# Fitting a nanobody to a YgiT-type zinc finger

An isoleucine near the N-terminus marks this site on a bacterial YgiT-type zinc finger domain-containing protein, and the starting nanobody gathers hydrophobic side chains around it. All structures and outcomes here are computed, with a prediction model's score judging each edit and nothing measured in a lab.

Target: MKCIVCNHGHTQPGTMTATLERADTTIVVKEVPADVCDNCGEEYLSQAISAQLLKQAEEAVKAGIQVDVRKYKSAA

Starting nanobody: QVQLVESGGGLVQAGGSLRLSCAASGSKVSDNIMGWYRQAPGKQRELVAAIYPDGSTNYADSVKGRFTISRDNAKNTVYLQMNSLKPGDTAVYYCNLLERIYKFYVDYWGQGTQVTVSS

Folding the sequences together gives this model.
Amino acid sequence: MKCIVCNHGHTQPGTMTATLERADTTIVVKEVPADVCDNCGEEYLSQAISAQLLKQAEEAVKAGIQVDVRKYKSAA
Amino acid sequence: QVQLVESGGGLVQAGGSLRLSCAASGSKVSDNIMGWYRQAPGKQRELVAAIYPDGSTNYADSVKGRFTISRDNAKNTVYLQMNSLKPGDTAVYYCNLLERIYKFYVDYWGQGTQVTVSS
Repeated sequence: MKCIVCNHGHTQPGTMTATLERADTTIVVKEVPADVCDNCGEEYLSQAISAQLLKQAEEAVKAGIQVDVRKYKSAA
Repeated sequence: QVQLVESGGGLVQAGGSLRLSCAASGSKVSDNIMGWYRQAPGKQRELVAAIYPDGSTNYADSVKGRFTISRDNAKNTVYLQMNSLKPGDTAVYYCNLLERIYKFYVDYWGQGTQVTVSS
């Protein structure tokens, strides 16, 4: 699809690395499924992927994790 | 939870007009990039029009001068005024909201509304 942000590139299926900060917790989640613009690099996540990503961040806060690097995992 | 509901589709004669509506809940249309996309059978979904938080707009070349995107922030609703309709405009039209979270966008989609333009 044409990128709605830059209006020049097209989004391509790929992955991205997300860094999420919440309270005293920072997590880096690698291999997150995303569509990525081949011109400007903007990263687009589905609602379902984003919800799972934010759930992982919330779980890390509850576990008292200060910093962690992990891979994206879909929930059942 | 963000929800988008399209309405206003239907059957219309070539040369006619329709106005599509997209009622949003769970996020403000004024804070986000709002788009109208369409998908004809056997084709990829394509961007038709966008309205940005600053109020600027963008259109596909195929609809420039015929279609107008607008919003009513008080009703949290986005519109697509479609004039001078052609049979090639026949498609399912989808409302899209892009929410900026951290350093990425999250796509939200409506269920779509059918527009059929008869010759």

Numbering runs sequentially along each chain, without an antibody scheme. The isoleucine is target I4, and it meets binder I33, L47, A50 and L98. The binder's CDR3 also pairs backbone to backbone with the target strand spanning E42 to L45.

Every edit is made in the binder. Each design is built from and compared with the reference, the best design so far, which is initially the starting nanobody.

## 1. G35→L + D107→T

G35→L + D107→T scores about level with the reference, which stays. In CDR1, L35 reaches target I4, while T107 in CDR3 keeps the backbone pairing with target L45 and adds hydrogen bonds to L45 and Q47. However, binder A50 loses target I4 and binder Y52 loses its bond to target N7, so gains and losses may cancel.

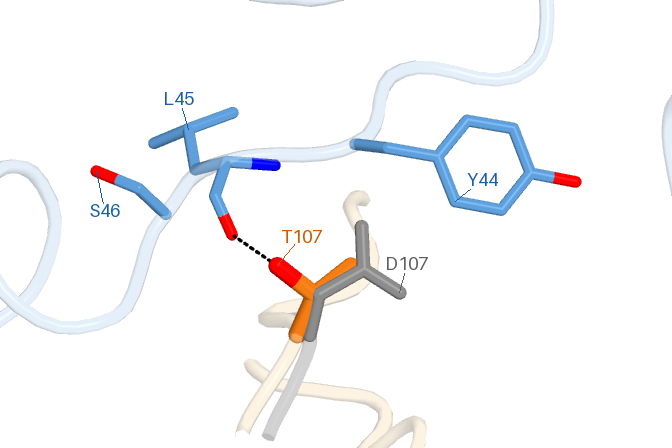
D107→T beside target Y44, L45 and S46, with the old side chain gray, the new one orange and target residues blue. In every panel, a dashed line is a polar contact in that particular model; only those that persist from model to model count as bonds in the text.

## 2. Y105→V + V106→L

Y105→V + V106→L is far inferior by the score. In the reference CDR3, Y105 lies against target V5, E42 and Y44 while its backbone pairs with E43 and L45, and V106 touches target S50. The variant cannot be placed reliably. Losing the broad aromatic ring is a plausible cause, although the longer leucine may contribute.

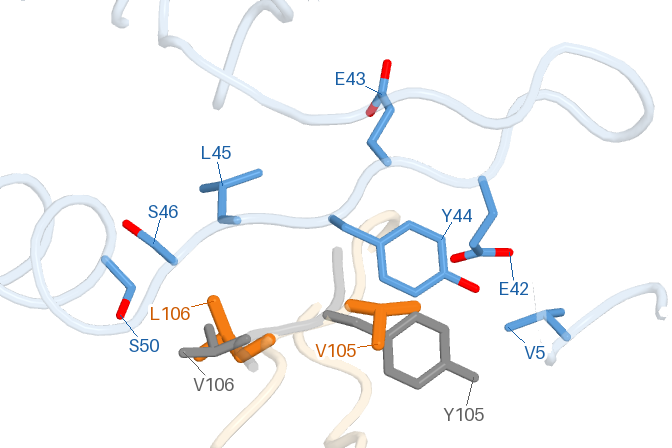
Y105→V + V106→L with target V5, the E42 to L45 strand and S50.

## 3. G35→K + Y108→F

With G35→K + Y108→F, the design scores as greatly inferior, and its predicted placement is uncertain. Binder G35 originally just grazes target I4, and Y108 in CDR3 rests on the helical target residue Q47. Lysine would bring bulk and charge to a hydrophobic spot, but its effect cannot be separated from that of the lost tyrosine hydroxyl.

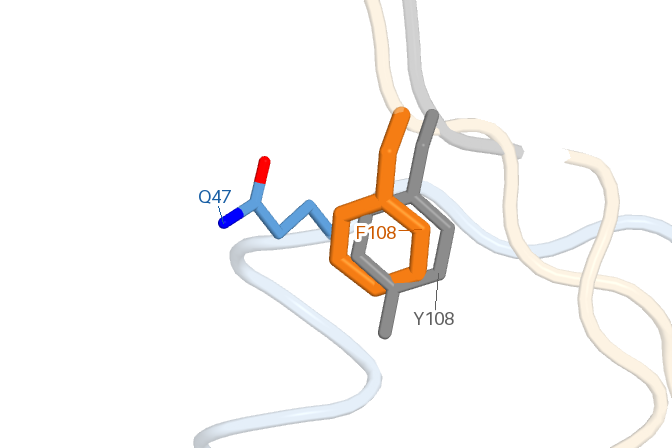
Y108→F next to target Q47.

## 4. Y52→A + Y108→F

The score rates Y52→A + Y108→F far inferior, and no dependable complex emerges. In CDR2, Y52 normally hydrogen-bonds to target N7 and the backbone of I4, which alanine's methyl group cannot do. That is a likely cost, though Y108→F, beside target Q47, is shared with design 3 and remains a suspect.

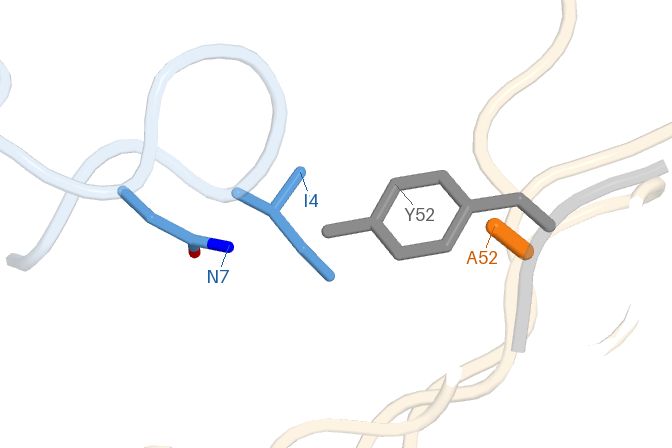
Y52→A with target I4 and N7.

## 5. A50→M + R100→E

A50→M + R100→E is inferior by a wide margin, with no trustworthy model of the complex. In the reference, A50 in CDR2 fits against target I4, and R100 in CDR3 forms a salt bridge with target E42. Methionine may crowd the isoleucine, and glutamate would set one negative charge against another. Either could be responsible.

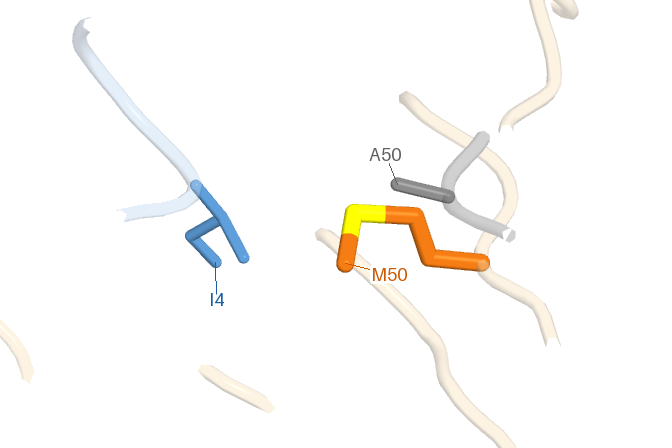
A50→M beside target I4.

## 6. F104→V

F104→V alone makes the design far inferior by the score. This CDR3 phenylalanine covers target M16, E43 and L45, and with valine the nanobody has no reliable placement. A short, branched side chain probably cannot span these strand residues as the ring does.

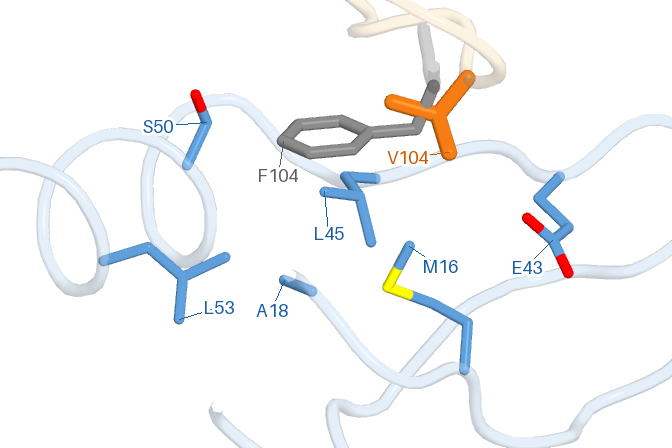
F104→V among target M16, A18, E43 and L45.

## 7. N96→F + R100→I

N96→F + R100→I also scores as far inferior, leaving the binding geometry unresolved. In CDR3, N96 only brushes target I4, and a phenyl ring may not fit there. Isoleucine, like glutamate in design 5, cannot keep the salt bridge to target E42. Both results suggest that R100 matters, but neither isolates it.

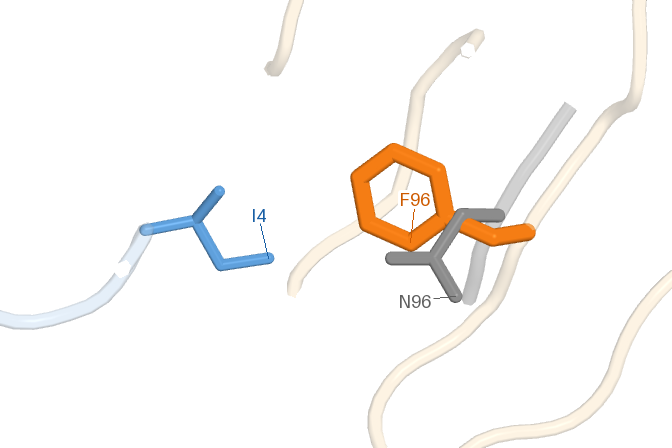
N96→F near target I4.

## 8. Y108→P

By the score, Y108→P is greatly inferior, and the model finds no convincing arrangement. Proline removes the ring that lies on target Q47. It also restricts the backbone immediately after binder residue 107, which pairs with target L45, so both lost packing and a distorted strand are possible causes.

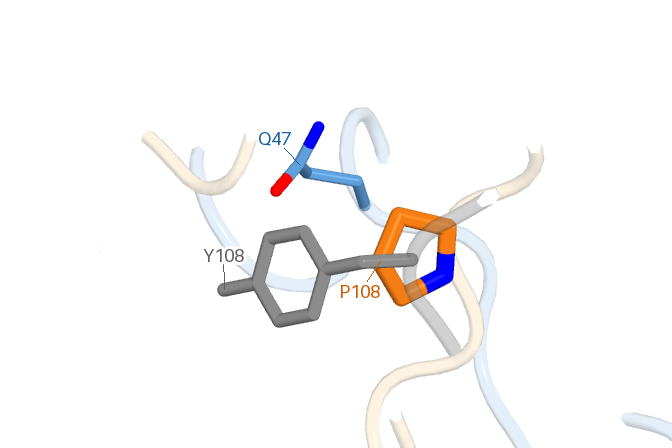
Y108→P beside target Q47.

## 9. I33→L

I33→L is inferior by the score. This CDR1 position touches target I4 both before and after, so the contacts do not explain the drop. The two side chains differ only in branching, which hints that exact shape matters here.

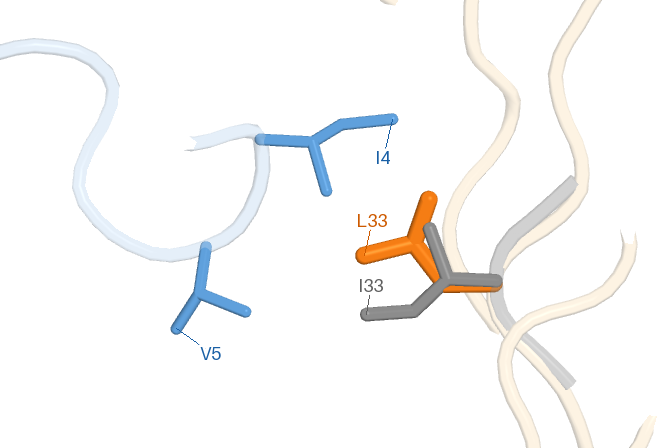
I33→L with target I4 and V5.

## 10. D107→N

D107→N is superior by the score and becomes the reference. Asparagine keeps the backbone hydrogen bond to target L45 and adds one to Q47. A neutral amide may suit this strand edge better than a carboxylate of similar size. Threonine makes the same extra bond in design 1 without a net gain, but there it comes with G35→L.

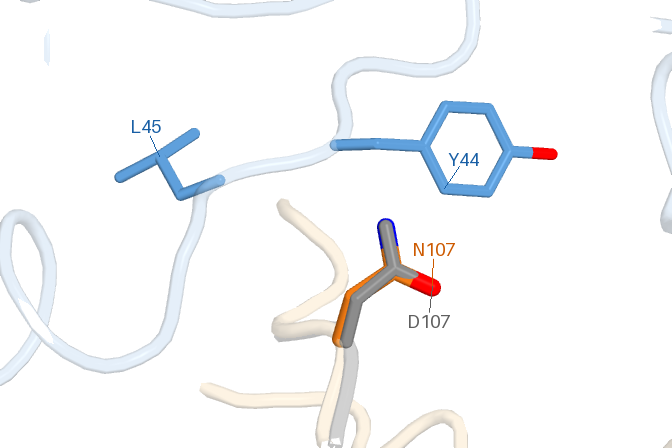
D107→N alongside target Y44 and L45.

## 11. V106→A + Y108→K

Against the new reference, V106→A + Y108→K scores as inferior. Valine sits on target S50, whereas alanine hardly reaches S50 or L45. Lysine still lies against target Q47. Binder I101 and F104 gain contacts with target L54 and L53, respectively, but these apparently do not repay the smaller side chain at 106, the missing ring at 108, or both.

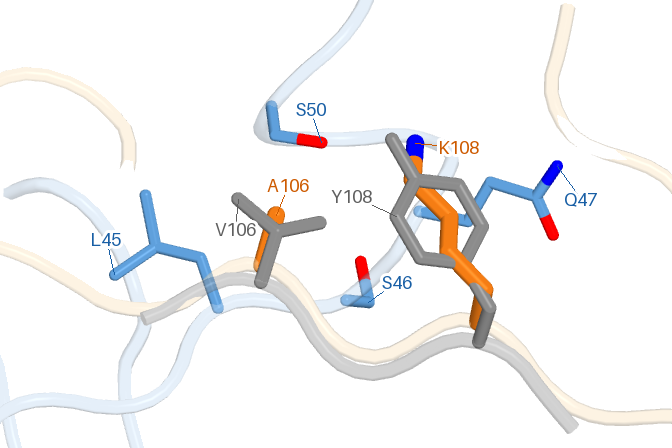
V106→A + Y108→K with target L45, S46, Q47 and S50.

## 12. Y105→F + V106→D

Y105→F + V106→D proves far inferior by the score and yields no credible placement. Phenylalanine retains the ring that meets target V5, E42 and Y44, but lacks the hydroxyl. Aspartate puts a charge where valine lies against target S50. Partly burying that charge seems the likelier problem, although neither edit is tested alone.

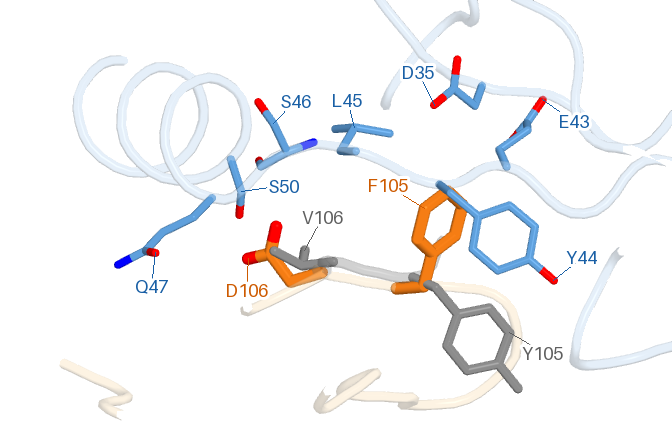
Y105→F + V106→D laid onto the reference's pose, near target E43, Y44, L45 and S50.

## 13. N58→Y + K103→H

The score finds N58→Y + K103→H superior, and both edits enter the reference. In CDR2, N58 hydrogen-bonds to target N7, whereas tyrosine lies against N7 and K2 and bonds to K2. In CDR3, K103 scarcely meets target E43, whereas histidine bonds to it, rests on target T19 and bonds to that residue's backbone. Binder Y37 also gains contact with target I4. Both edits add interactions, so the credit cannot be divided.

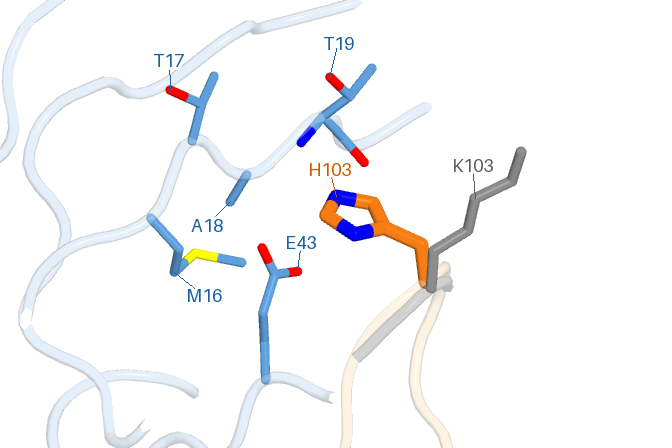
K103→H with target M16 to T19 and E43.

## 14. H103→K + N107→D

H103→K + N107→D is far inferior by the score. Restoring lysine gives up the bonds to target T19 and E43. Aspartate touches target Y44 and still pairs with L45, but loses Q47. Binder Y37 and Y58 also lose their packing on target I4 and K2, respectively. Since Y58 is still present, it cannot sustain the improvement by itself.

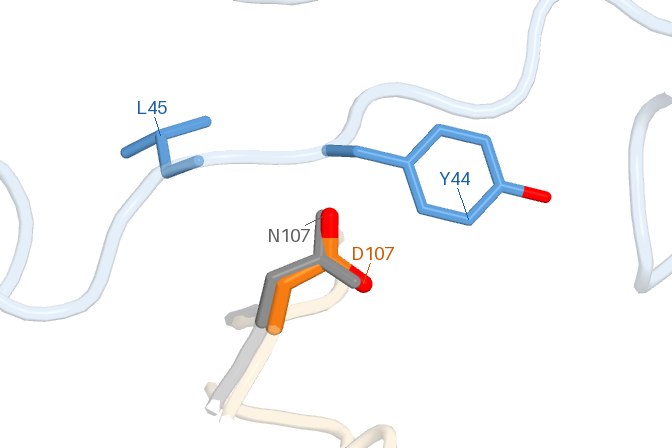
N107→D beside target Y44 and L45.

## 15. L98→A + Y102→G

L98→A + Y102→G is superior by the score and is carried forward. Both edits trim CDR3. Leucine contacts target I4 and Y44, while alanine only skims I4. Tyrosine lies on target L20 and E21 and bonds to the E21 backbone, while glycine makes no lasting contact.

The surrounding interface shifts. Binder F104 gains target L20, binder N107 gains target Y44, and binder Y37 trades packing on target I4 for a bond to the K2 backbone. Binder Y58 stops packing on target K2, and binder H103 loses its bond to target E43. A smaller, more flexible loop may let its neighbours settle better, though neither edit is isolated.

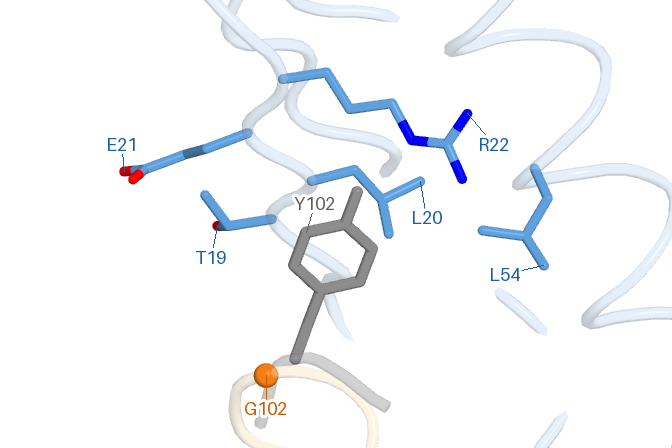
Y102→G near target T19, L20, E21 and R22.

## 16. Y58→F

Y58→F leaves the score essentially unchanged, and the reference keeps tyrosine. Phenylalanine gives up the hydrogen bond to target K2 but lies against both K2 and N7. The ring appears sufficient here without its hydroxyl.

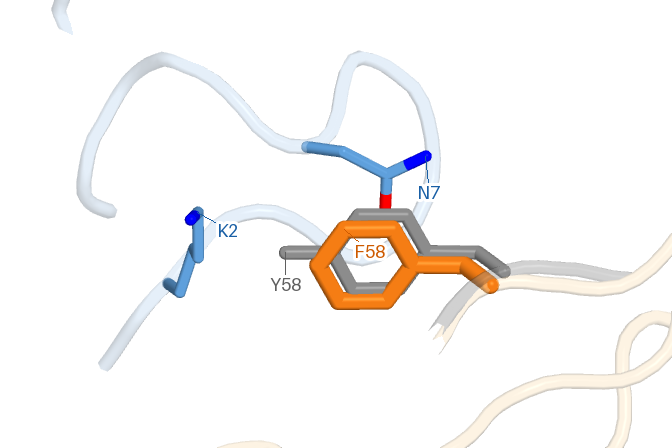
Y58→F with target K2 and N7.

## 17. M34→N + Y52→I

M34→N + Y52→I comes out far inferior by the score. Isoleucine loses the tyrosine's hydrogen bonds to target I4 and N7 and finds no stable contact in their place. Position 34 in CDR1 is marginal to target I4 with either residue. It usually points into the nanobody core, so a polar asparagine may also disturb the fold.

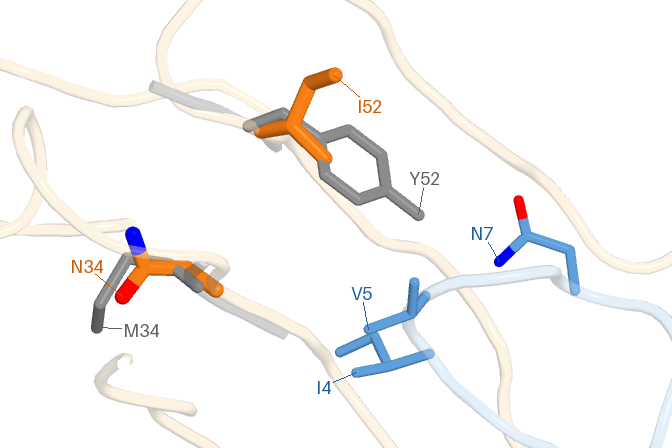
M34→N + Y52→I near target I4, V5 and N7.

## 18. Y52→I + N107→R

By the score, Y52→I + N107→R is inferior. Isoleucine again forfeits the bonds to target I4 and N7. Arginine keeps the contacts with target Y44 and L45, reaches M1 and forms a salt bridge with D35. The drop is smaller than in design 17, perhaps because arginine compensates or because binder M34 is intact.

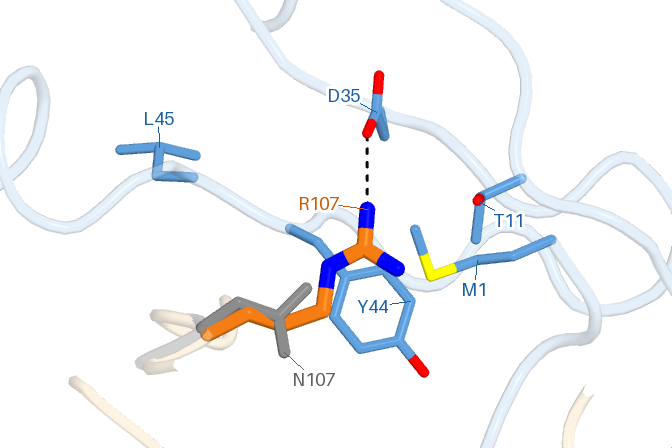
N107→R with target M1, D35, Y44 and L45.

## 19. F104→Y

F104→Y scores on a par with the reference and is not adopted. Tyrosine still covers target M16, E43 and L45, although contact with A18 and L20 is lost. Set beside the valine of design 6, this suggests that the aromatic ring is what counts and that a hydroxyl is tolerated.

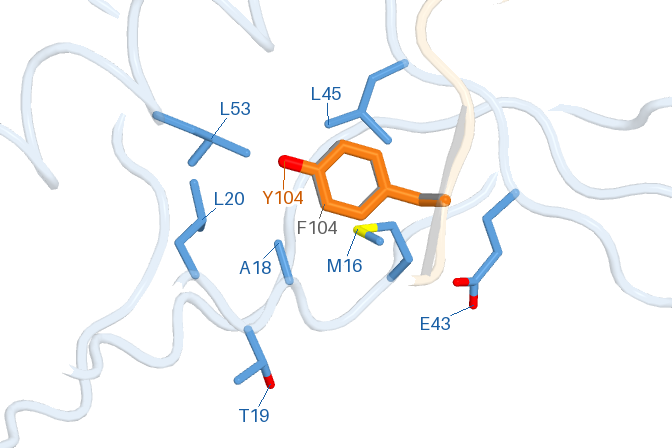
F104→Y among target M16, A18, L20, E43 and L45.

## What the target wants from a binder

Design 15 is the overall best, far superior to the start by the score and with a confidently predicted interface. It carries N58→Y + L98→A + Y102→G + K103→H + D107→N.

Final nanobody: QVQLVESGGGLVQAGGSLRLSCAASGSKVSDNIMGWYRQAPGKQRELVAAIYPDGSTYYADSVKGRFTISRDNAKNTVYLQMNSLKPGDTAVYYCNLAERIGHFYVNYWGQGTQVTVSS

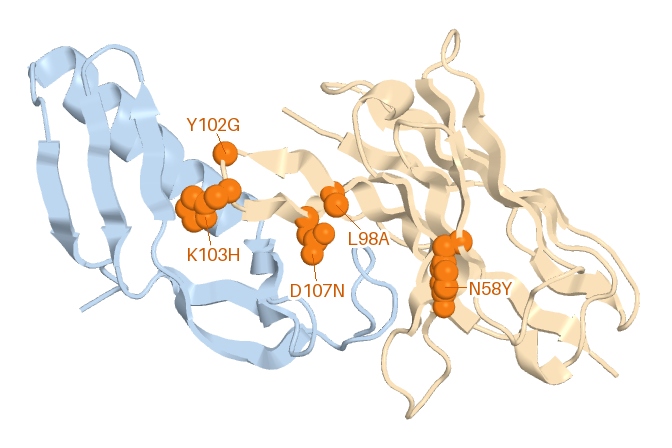
The whole final complex, with the target pale blue, the binder pale orange and side chains that differ from the start as orange spheres.

Along the target strand from E42 to L45, the predictions favor a CDR3 that pairs through the backbone of binder positions 105 and 107. The clearest preferences, drawn from single edits, are an aromatic ring at 104, asparagine over aspartate at 107, and no proline at 108. Paired edits give more tentative support to keeping binder Y105, V106 and Y108, with R100 opposite target E42 and H103 against target T19. Small residues at binder 98 and 102 are favored together, even though they give up direct contacts.

Around target I4, the predictions favor the close hydrophobic fit of binder I33, L47 and A50, with Y52 supplying hydrogen bonds and an aromatic residue at 58 facing target K2 and N7. Binder framework residues Y37, R45 and W109 cover target M1, but no edit tests them.

The predictions disfavor leucine at binder 33 and valine at 104. With less certainty, because the edits come in pairs, they also argue against charge at 35 or 106, bulk at 50 or 96, and giving up Y52 or R100.